Researcher: The target is UPF0225 protein MARSALSMR5_03943: MAPEITPDDCPCGSRQPYSTCCEPCHQGKPASSPEALMRSRYSAFVLNLTDYLKATWHTSTRPQDLDLTEAPKWVSLQVLSSDEGEHEGTVHFRALYRAGGGWGYLEENSRFVRDDERWYYVSGDTREGTLKPGRNESCPCGSGRKYKACCL

The starting nanobody, numbered sequentially, is: QWQLVESGGGLVQAGGSLRLSCTASGRDISTYTMGWYRQTAGNEREWVAYISLVGLIRYADSVKGRFTISRDNAKNTVYLQMNSLKPEDTAVYYCAAGEGIFYKLTDADEVDSWGQGTPVTVSS

Structure prediction before any mutation:
Amino acid sequence: MAPEITPDDCPCGSRQPYSTCCEPCHQGKPASSPEALMRSRYSAFVLNLTDYLKATWHTSTRPQDLDLTEAPKWVSLQVLSSDEGEHEGTVHFRALYRAGGGWGYLEENSRFVRDDERWYYVSGDTREGTLKPGRNESCPCGSGRKYKACCL
Amino acid sequence: QWQLVESGGGLVQAGGSLRLSCTASGRDISTYTMGWYRQTAGNEREWVAYISLVGLIRYADSVKGRFTISRDNAKNTVYLQMNSLKPEDTAVYYCAAGEGIFYKLTDADEVDSWGQGTPVTVSS
Repeated sequence: MAPEITPDDCPCGSRQPYSTCCEPCHQGKPASSPEALMRSRYSAFVLNLTDYLKATWHTSTRPQDLDLTEAPKWVSLQVLSSDEGEHEGTVHFRALYRAGGGWGYLEENSRFVRDDERWYYVSGDTREGTLKPGRNESCPCGSGRKYKACCL
Repeated sequence: QWQLVESGGGLVQAGGSLRLSCTASGRDISTYTMGWYRQTAGNEREWVAYISLVGLIRYADSVKGRFTISRDNAKNTVYLQMNSLKPEDTAVYYCAAGEGIFYKLTDADEVDSWGQGTPVTVSS
């Protein structure tokens, strides 16, 4: 059973409260930028907001279905860069996750388009791999504790 | 080594339903995209459906609305519920596993492991 994790900070790692970061988007406010949309979609994966994810996917690439019940536990998001044009944008990010007792990462150069004043996720070039944290390294979960004393 | 073992195939009348299962041993499916392919005699394996490790689901156009893929990581099993079956669905169905994000499992070259196959025959 997953532990209760309810910090005021937004899951997206912006260091702002959820209520002033991603929650307005989840409540219907259009994301202000490709990066804002990306952060809100990451938070939606963490919070299991499948309707939001499907609604913010561009129709040309939207999956026919989305079932997060067996999805990995997302741990952190790092936005490495972003670019915003008037109608197109990109975000380069790396996300860490825990699955099957191990750790993995997803890195993506994501493409976004703006249609009717709303940003939509289109697709991205992804890479992924595994992490093997050292026992005495900082835990990937972001707690600030050593891996051995935290999630090992 | 992976072992992927399919079950649930058989003979069914058109309009009927079957549920295929694929149980893995040797590795944990929770870090893999799982999917189904099928093959008719004399043809290449064709992609049917996948469910990514992050929960994204896609279906081939020919099965959309009739087939449902799901996974149960605790049982190390992936399922394909096949409804409204047509004679054209007659094939050997193969479970497939690939490391990585969903989109790549529609390319057989990205498949890391295959099951042995389970035949499905749909009579008219």

Modeller: All structures and binding changes here are predictions, not measurements.

Researcher: The first trial changes the binder's isoleucine 57 to arginine, in CDR2. What happens?

Modeller: Ile57 forms backbone-to-backbone hydrogen bonds with target Gln64 and Asp65, and rests against Asp65. The mutation is expected to reduce affinity greatly. No reliable binding pose emerges, so a nearby acid apparently cannot make a long, positive side chain fit.

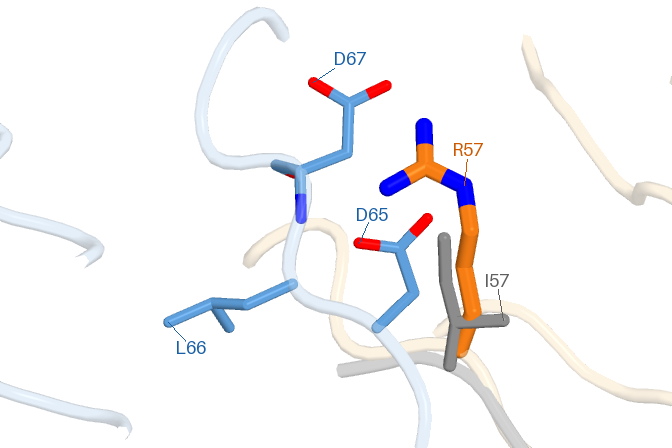
Isoleucine 57 (gray) to arginine (orange), overlaid on the earlier pose, with target Asp65, Leu66 and Asp67 in blue. Here and below, any dashes link polar atoms that lie close in one sampled model; the discussion ignores those that don't recur across predictions.

Researcher: What about tyrosine 59 to glutamine?

Modeller: This CDR2 residue hydrogen-bonds through its backbone to target Gln64. Affinity is expected to stay about the same. Glutamine keeps that bond, which may explain the tolerance, although binder Leu53 loses contact with target Tyr97. The starting design remains the current lead.

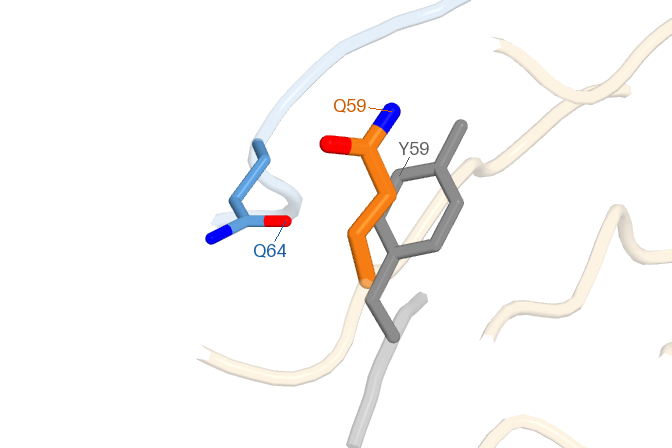
Tyrosine 59 to glutamine, beside target Gln64.

Researcher: And the binder's glycine 100 to asparagine, in CDR3?

Modeller: The glycine only grazes target Glu128. Replacing it is expected to reduce affinity. The complex becomes uncertain, perhaps because the loop needs glycine's small size or flexibility.

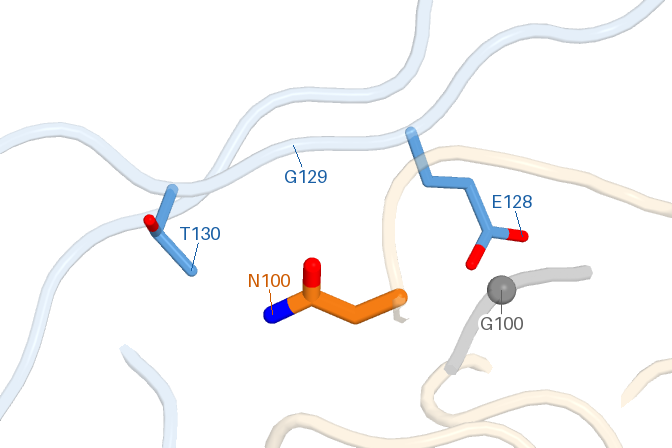
Glycine 100 to asparagine, near target Glu128, Gly129 and Thr130.

Researcher: How does arginine 58 to asparagine fare?

Modeller: Arg58, in CDR2, hydrogen-bonds to the backbone of target Thr61. This mutation is expected to enhance affinity greatly, giving a new current lead. Asn58 bonds to the backbone of target Gln64 instead, and binder Tyr59 now rests against that residue. The shorter side chain probably lets this stretch sit more snugly.

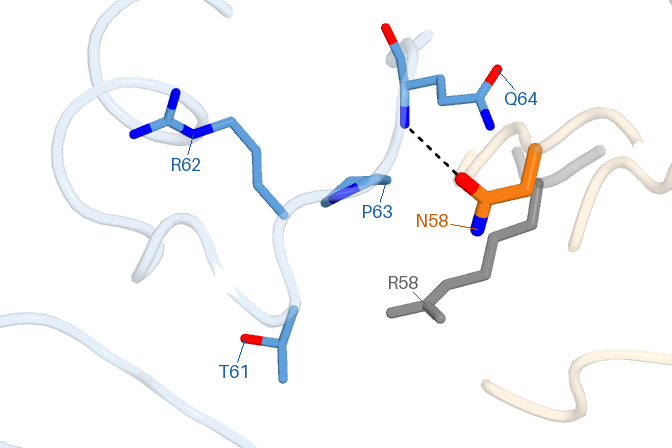
Arginine 58 to asparagine, alongside target Thr61 through Gln64.

Researcher: What does glycine 55 to leucine do?

Modeller: Gly55, also in CDR2, shares a backbone hydrogen bond with target Asp67. Leucine is expected to reduce affinity sharply. The binder cannot be placed reliably, suggesting that a side chain here disturbs the backbone pairing.

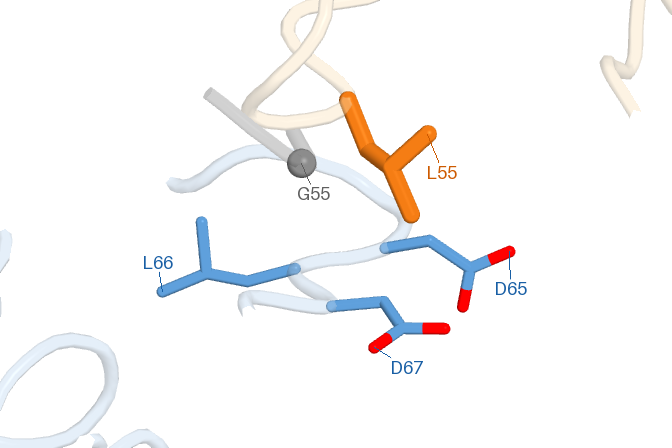
Glycine 55 to leucine, near target Asp65, Leu66 and Asp67.

Researcher: And isoleucine 57 to threonine?

Modeller: Ile57 pairs with the backbone of target Gln64 and Asp65 while leaning on Asp65. Threonine is expected to reduce affinity greatly, and yields no dependable pose. It branches like isoleucine but is smaller and polar, so branching alone seems insufficient.

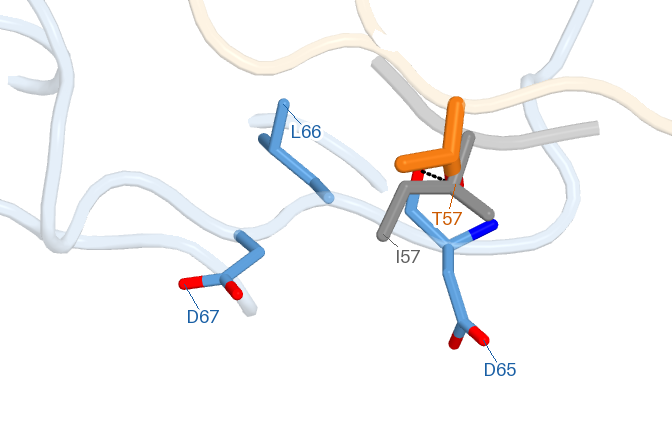
Isoleucine 57 to threonine, beside target Asp65, Leu66 and Asp67.

Researcher: The next trial combines leucine 56 to isoleucine with phenylalanine 102 to leucine. What follows?

Modeller: Leu56 in CDR2 nestles against target Trp57, Pro63 and Leu66, while Phe102 in CDR3 touches target Leu106. Together the mutations are expected to enhance affinity, and both join the current lead. Ile56 keeps the same partners and Leu102 adds target Thr126, though binder Val54 loses target Pro72. The nonpolar surfaces may fit better, but neither mutation can be credited alone.

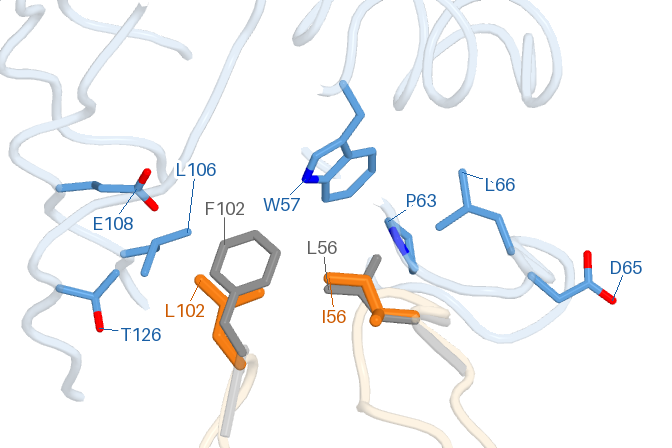
Leucine 56 to isoleucine and phenylalanine 102 to leucine, with target residues including Trp57, Pro63, Leu66, Leu106 and Thr126.

Researcher: What about leucine 53 to proline, in CDR2?

Modeller: Leu53 lies against target Pro72. Proline is expected to enhance affinity and is carried forward. It only brushes target Glu70, Ala71 and Pro72, but binder Val54 regains Pro72, and the binder's framework Lys64 meets target Gln64. Proline's rigid ring may help by shaping the loop for its neighbours.

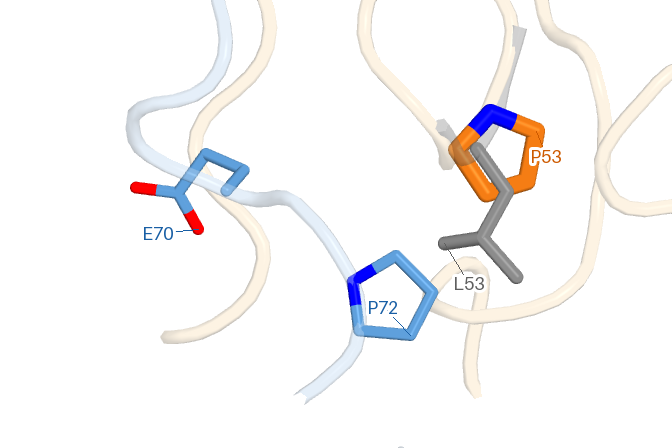
Leucine 53 to proline, near target Glu70 and Pro72.

Researcher: And aspartate 28 to tyrosine, in CDR1?

Modeller: Asp28 scarcely reaches target Gly100. The mutation is expected to leave affinity essentially unchanged and is not kept. Tyr28 finds no lasting partner. Binder Ser30 loses its hydrogen bond to target Gly100, and binder Lys64 leaves target Gln64, apparently at little cost.

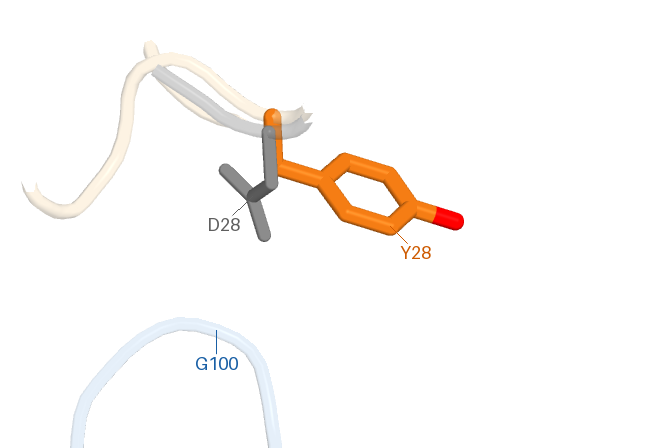
Aspartate 28 to tyrosine, near target Gly100.

Researcher: How about isoleucine 57 to histidine with tyrosine 59 to asparagine?

Modeller: Both original residues hydrogen-bond through their backbones to target Gln64. Tyr59 also leans on it, while Ile57 bonds to and touches target Asp65. The pair is expected to reduce affinity greatly. No trustworthy pose results; given the earlier trials, losing Ile57 could suffice, though the effects are not separated.

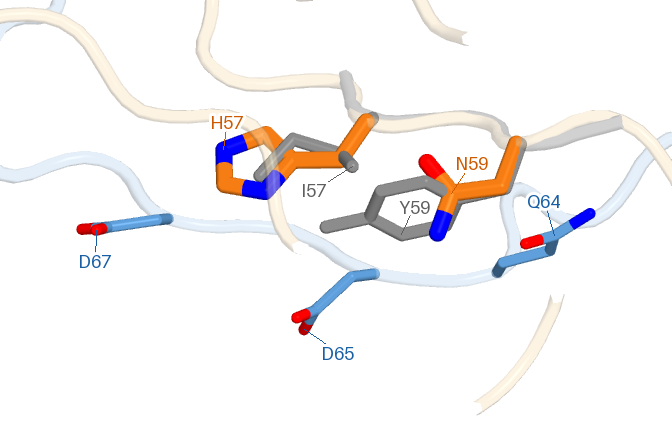
Isoleucine 57 to histidine and tyrosine 59 to asparagine, with target Gln64, Asp65 and Asp67.

Researcher: What does isoleucine 57 to threonine do in the current lead?

Modeller: Ile57 still pairs with target Gln64 and Asp65. Again, threonine is expected to reduce affinity sharply. The pose is unresolved, so the intervening mutations do not appear to ease the need for isoleucine.

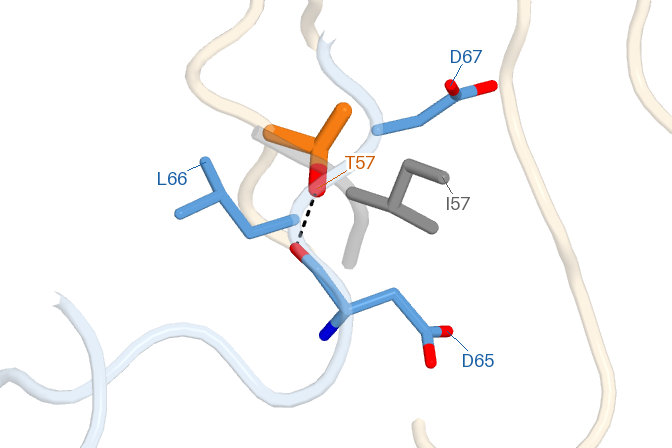
Isoleucine 57 to threonine, alongside target Asp65, Leu66 and Asp67.

Researcher: And tyrosine 59 to leucine with the binder's glycine 100 to lysine?

Modeller: Tyr59 bonds to and rests on target Gln64, and the glycine skims target Glu128. This combination is expected to reduce affinity greatly. Neither new residue holds a contact. Binder Ile101 loses target Trp74, and binder Ser30 and Leu102 lose hydrogen bonds to target Gly100 and Glu128, respectively. CDR3 may be displaced, but either mutation could contribute.

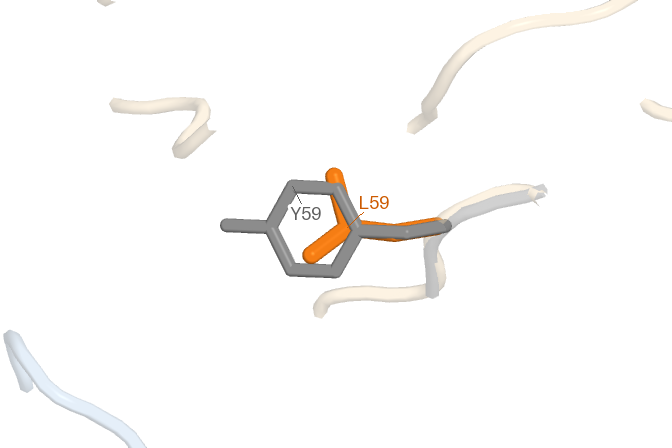
Tyrosine 59 to leucine, with the old binder overlaid on the new pose and no target residue close enough to draw.

Researcher: What happens with glycine 55 to valine?

Modeller: Gly55 pairs with the backbone of target Asp67. Valine is expected to reduce affinity by a wide margin. As with leucine, no convincing complex emerges, plausibly because this position needs glycine's compactness or unusual backbone angles.

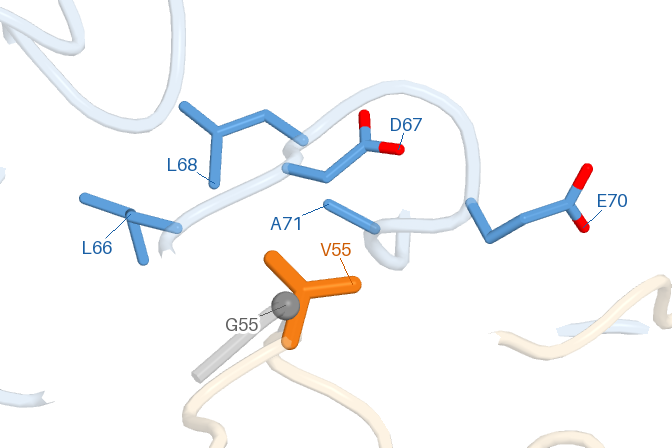
Glycine 55 to valine, near target Leu66, Asp67, Leu68, Glu70 and Ala71.

Researcher: And serine 52 to threonine with lysine 104 to glutamate?

Modeller: Neither Ser52 in CDR2 nor Lys104 in CDR3 consistently touches the target. Little change in affinity is expected, so the current lead stands. The replacements also lack steady contacts, which probably explains this, although binder Ile101 loses target Leu106.

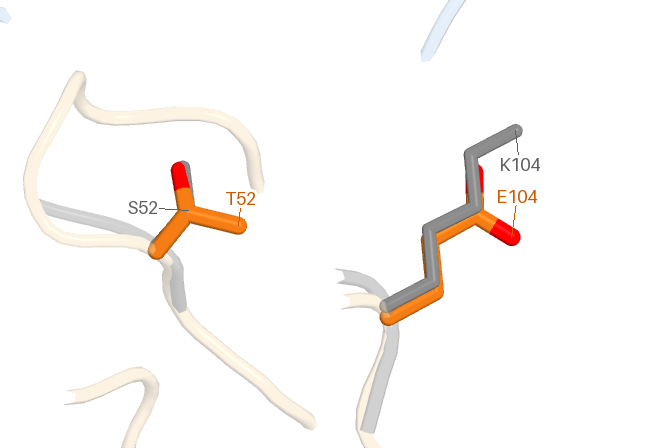
Serine 52 to threonine and lysine 104 to glutamate, with no target residue near enough to show.

Researcher: What about isoleucine 101 to lysine, in CDR3?

Modeller: Ile101 sits against target Trp74, Tyr97, Leu106 and Glu128, with a backbone hydrogen bond to Glu128. Lysine is expected to reduce affinity. It makes no stable contact, probably because its charge suits this largely nonpolar patch poorly. Binder Tyr103 newly touches target Glu108 and Thr126, hydrogen-bonding to the former, but evidently does not compensate.

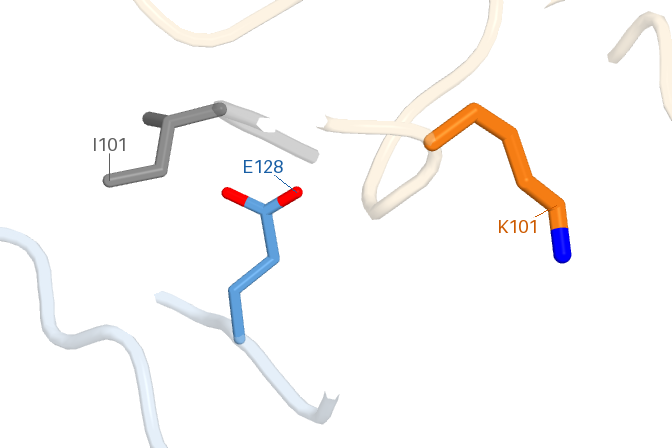
Isoleucine 101 to lysine near target Glu128, with the old binder overlaid on the new pose.

Researcher: And aspartate 109 to asparagine?

Modeller: Asp109, in CDR3, has no persistent target partner. Affinity is expected to remain similar, and the mutation is not kept. Asn109 has no partner either, so this charge seems unimportant.

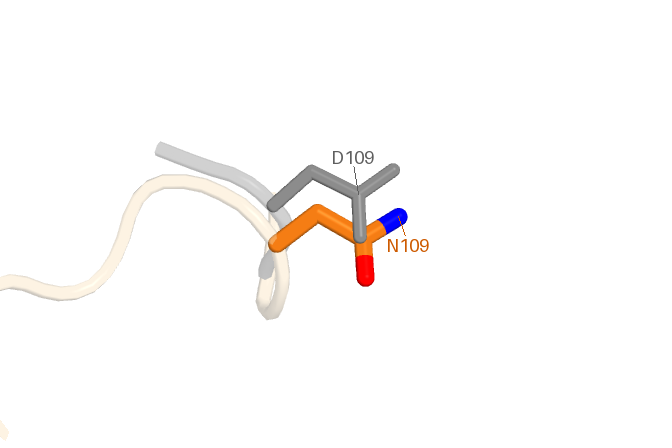
Aspartate 109 to asparagine, with no target residue within drawing range.

Researcher: How does isoleucine 57 to arginine fare with the binder's glycine 100 to aspartate?

Modeller: Ile57 pairs with target Gln64 and Asp65, and the glycine lightly touches target Glu128. These mutations are expected to reduce affinity greatly, leaving no reliable pose. Arginine was already unfavorable alone; aspartate might also repel Glu128, but its share is unknown.

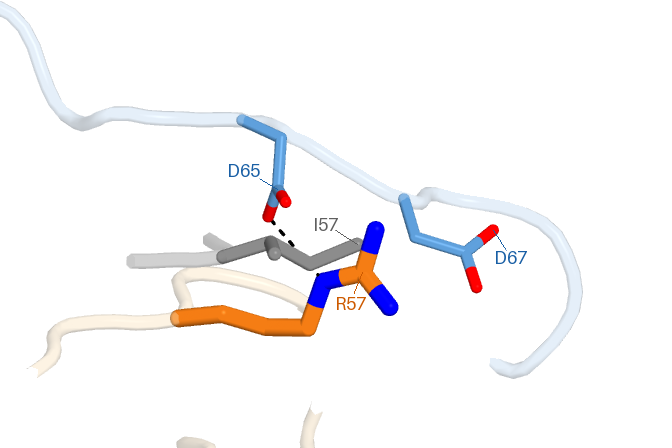
Isoleucine 57 to arginine, beside target Asp65 and Asp67.

Researcher: Which design ranks best overall?

Modeller: It combines leucine 53 to proline, leucine 56 to isoleucine, arginine 58 to asparagine and phenylalanine 102 to leucine. Together these are expected to enhance affinity greatly over the start, with a confidently predicted interface. Its sequence is: QWQLVESGGGLVQAGGSLRLSCTASGRDISTYTMGWYRQTAGNEREWVAYISPVGIINYADSVKGRFTISRDNAKNTVYLQMNSLKPEDTAVYYCAAGEGILYKLTDADEVDSWGQGTPVTVSS

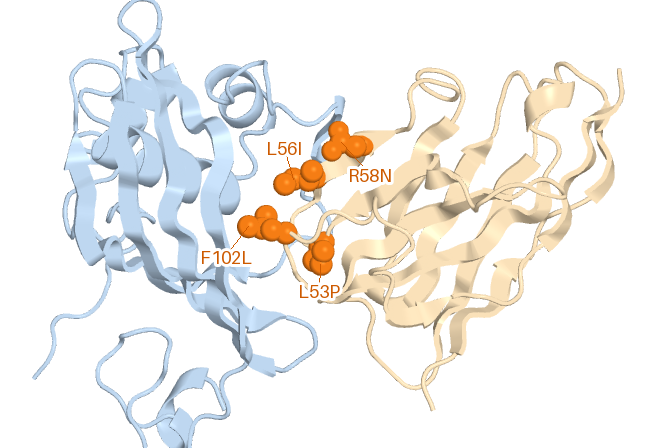
The final complex, with the target pale blue, the binder pale orange and the mutated side chains as orange spheres.

Researcher: What does this target want from a binder?

Modeller: The predictions favor a CDR2 whose backbone pairs with target Gln64, Asp65 and Asp67, using compact Gly55, nonpolar Ile57 and short, polar Asn58. Around that core, binder Val54 covers target Pro72 and Trp74, binder Ile56 meets target Trp57 and Pro63, and binder Tyr59 leans on target Gln64. Binder Pro53 may steady the loop, while framework Arg71 and Asn73 engage target Glu70.

In CDR3, they favor nonpolar Ile101 and Leu102 against target Leu106, with backbone bonds to target Glu128. They argue against adding bulk at the binder's Gly55 or Gly100, putting polar or charged residues at its position 57, and placing lysine at its position 101.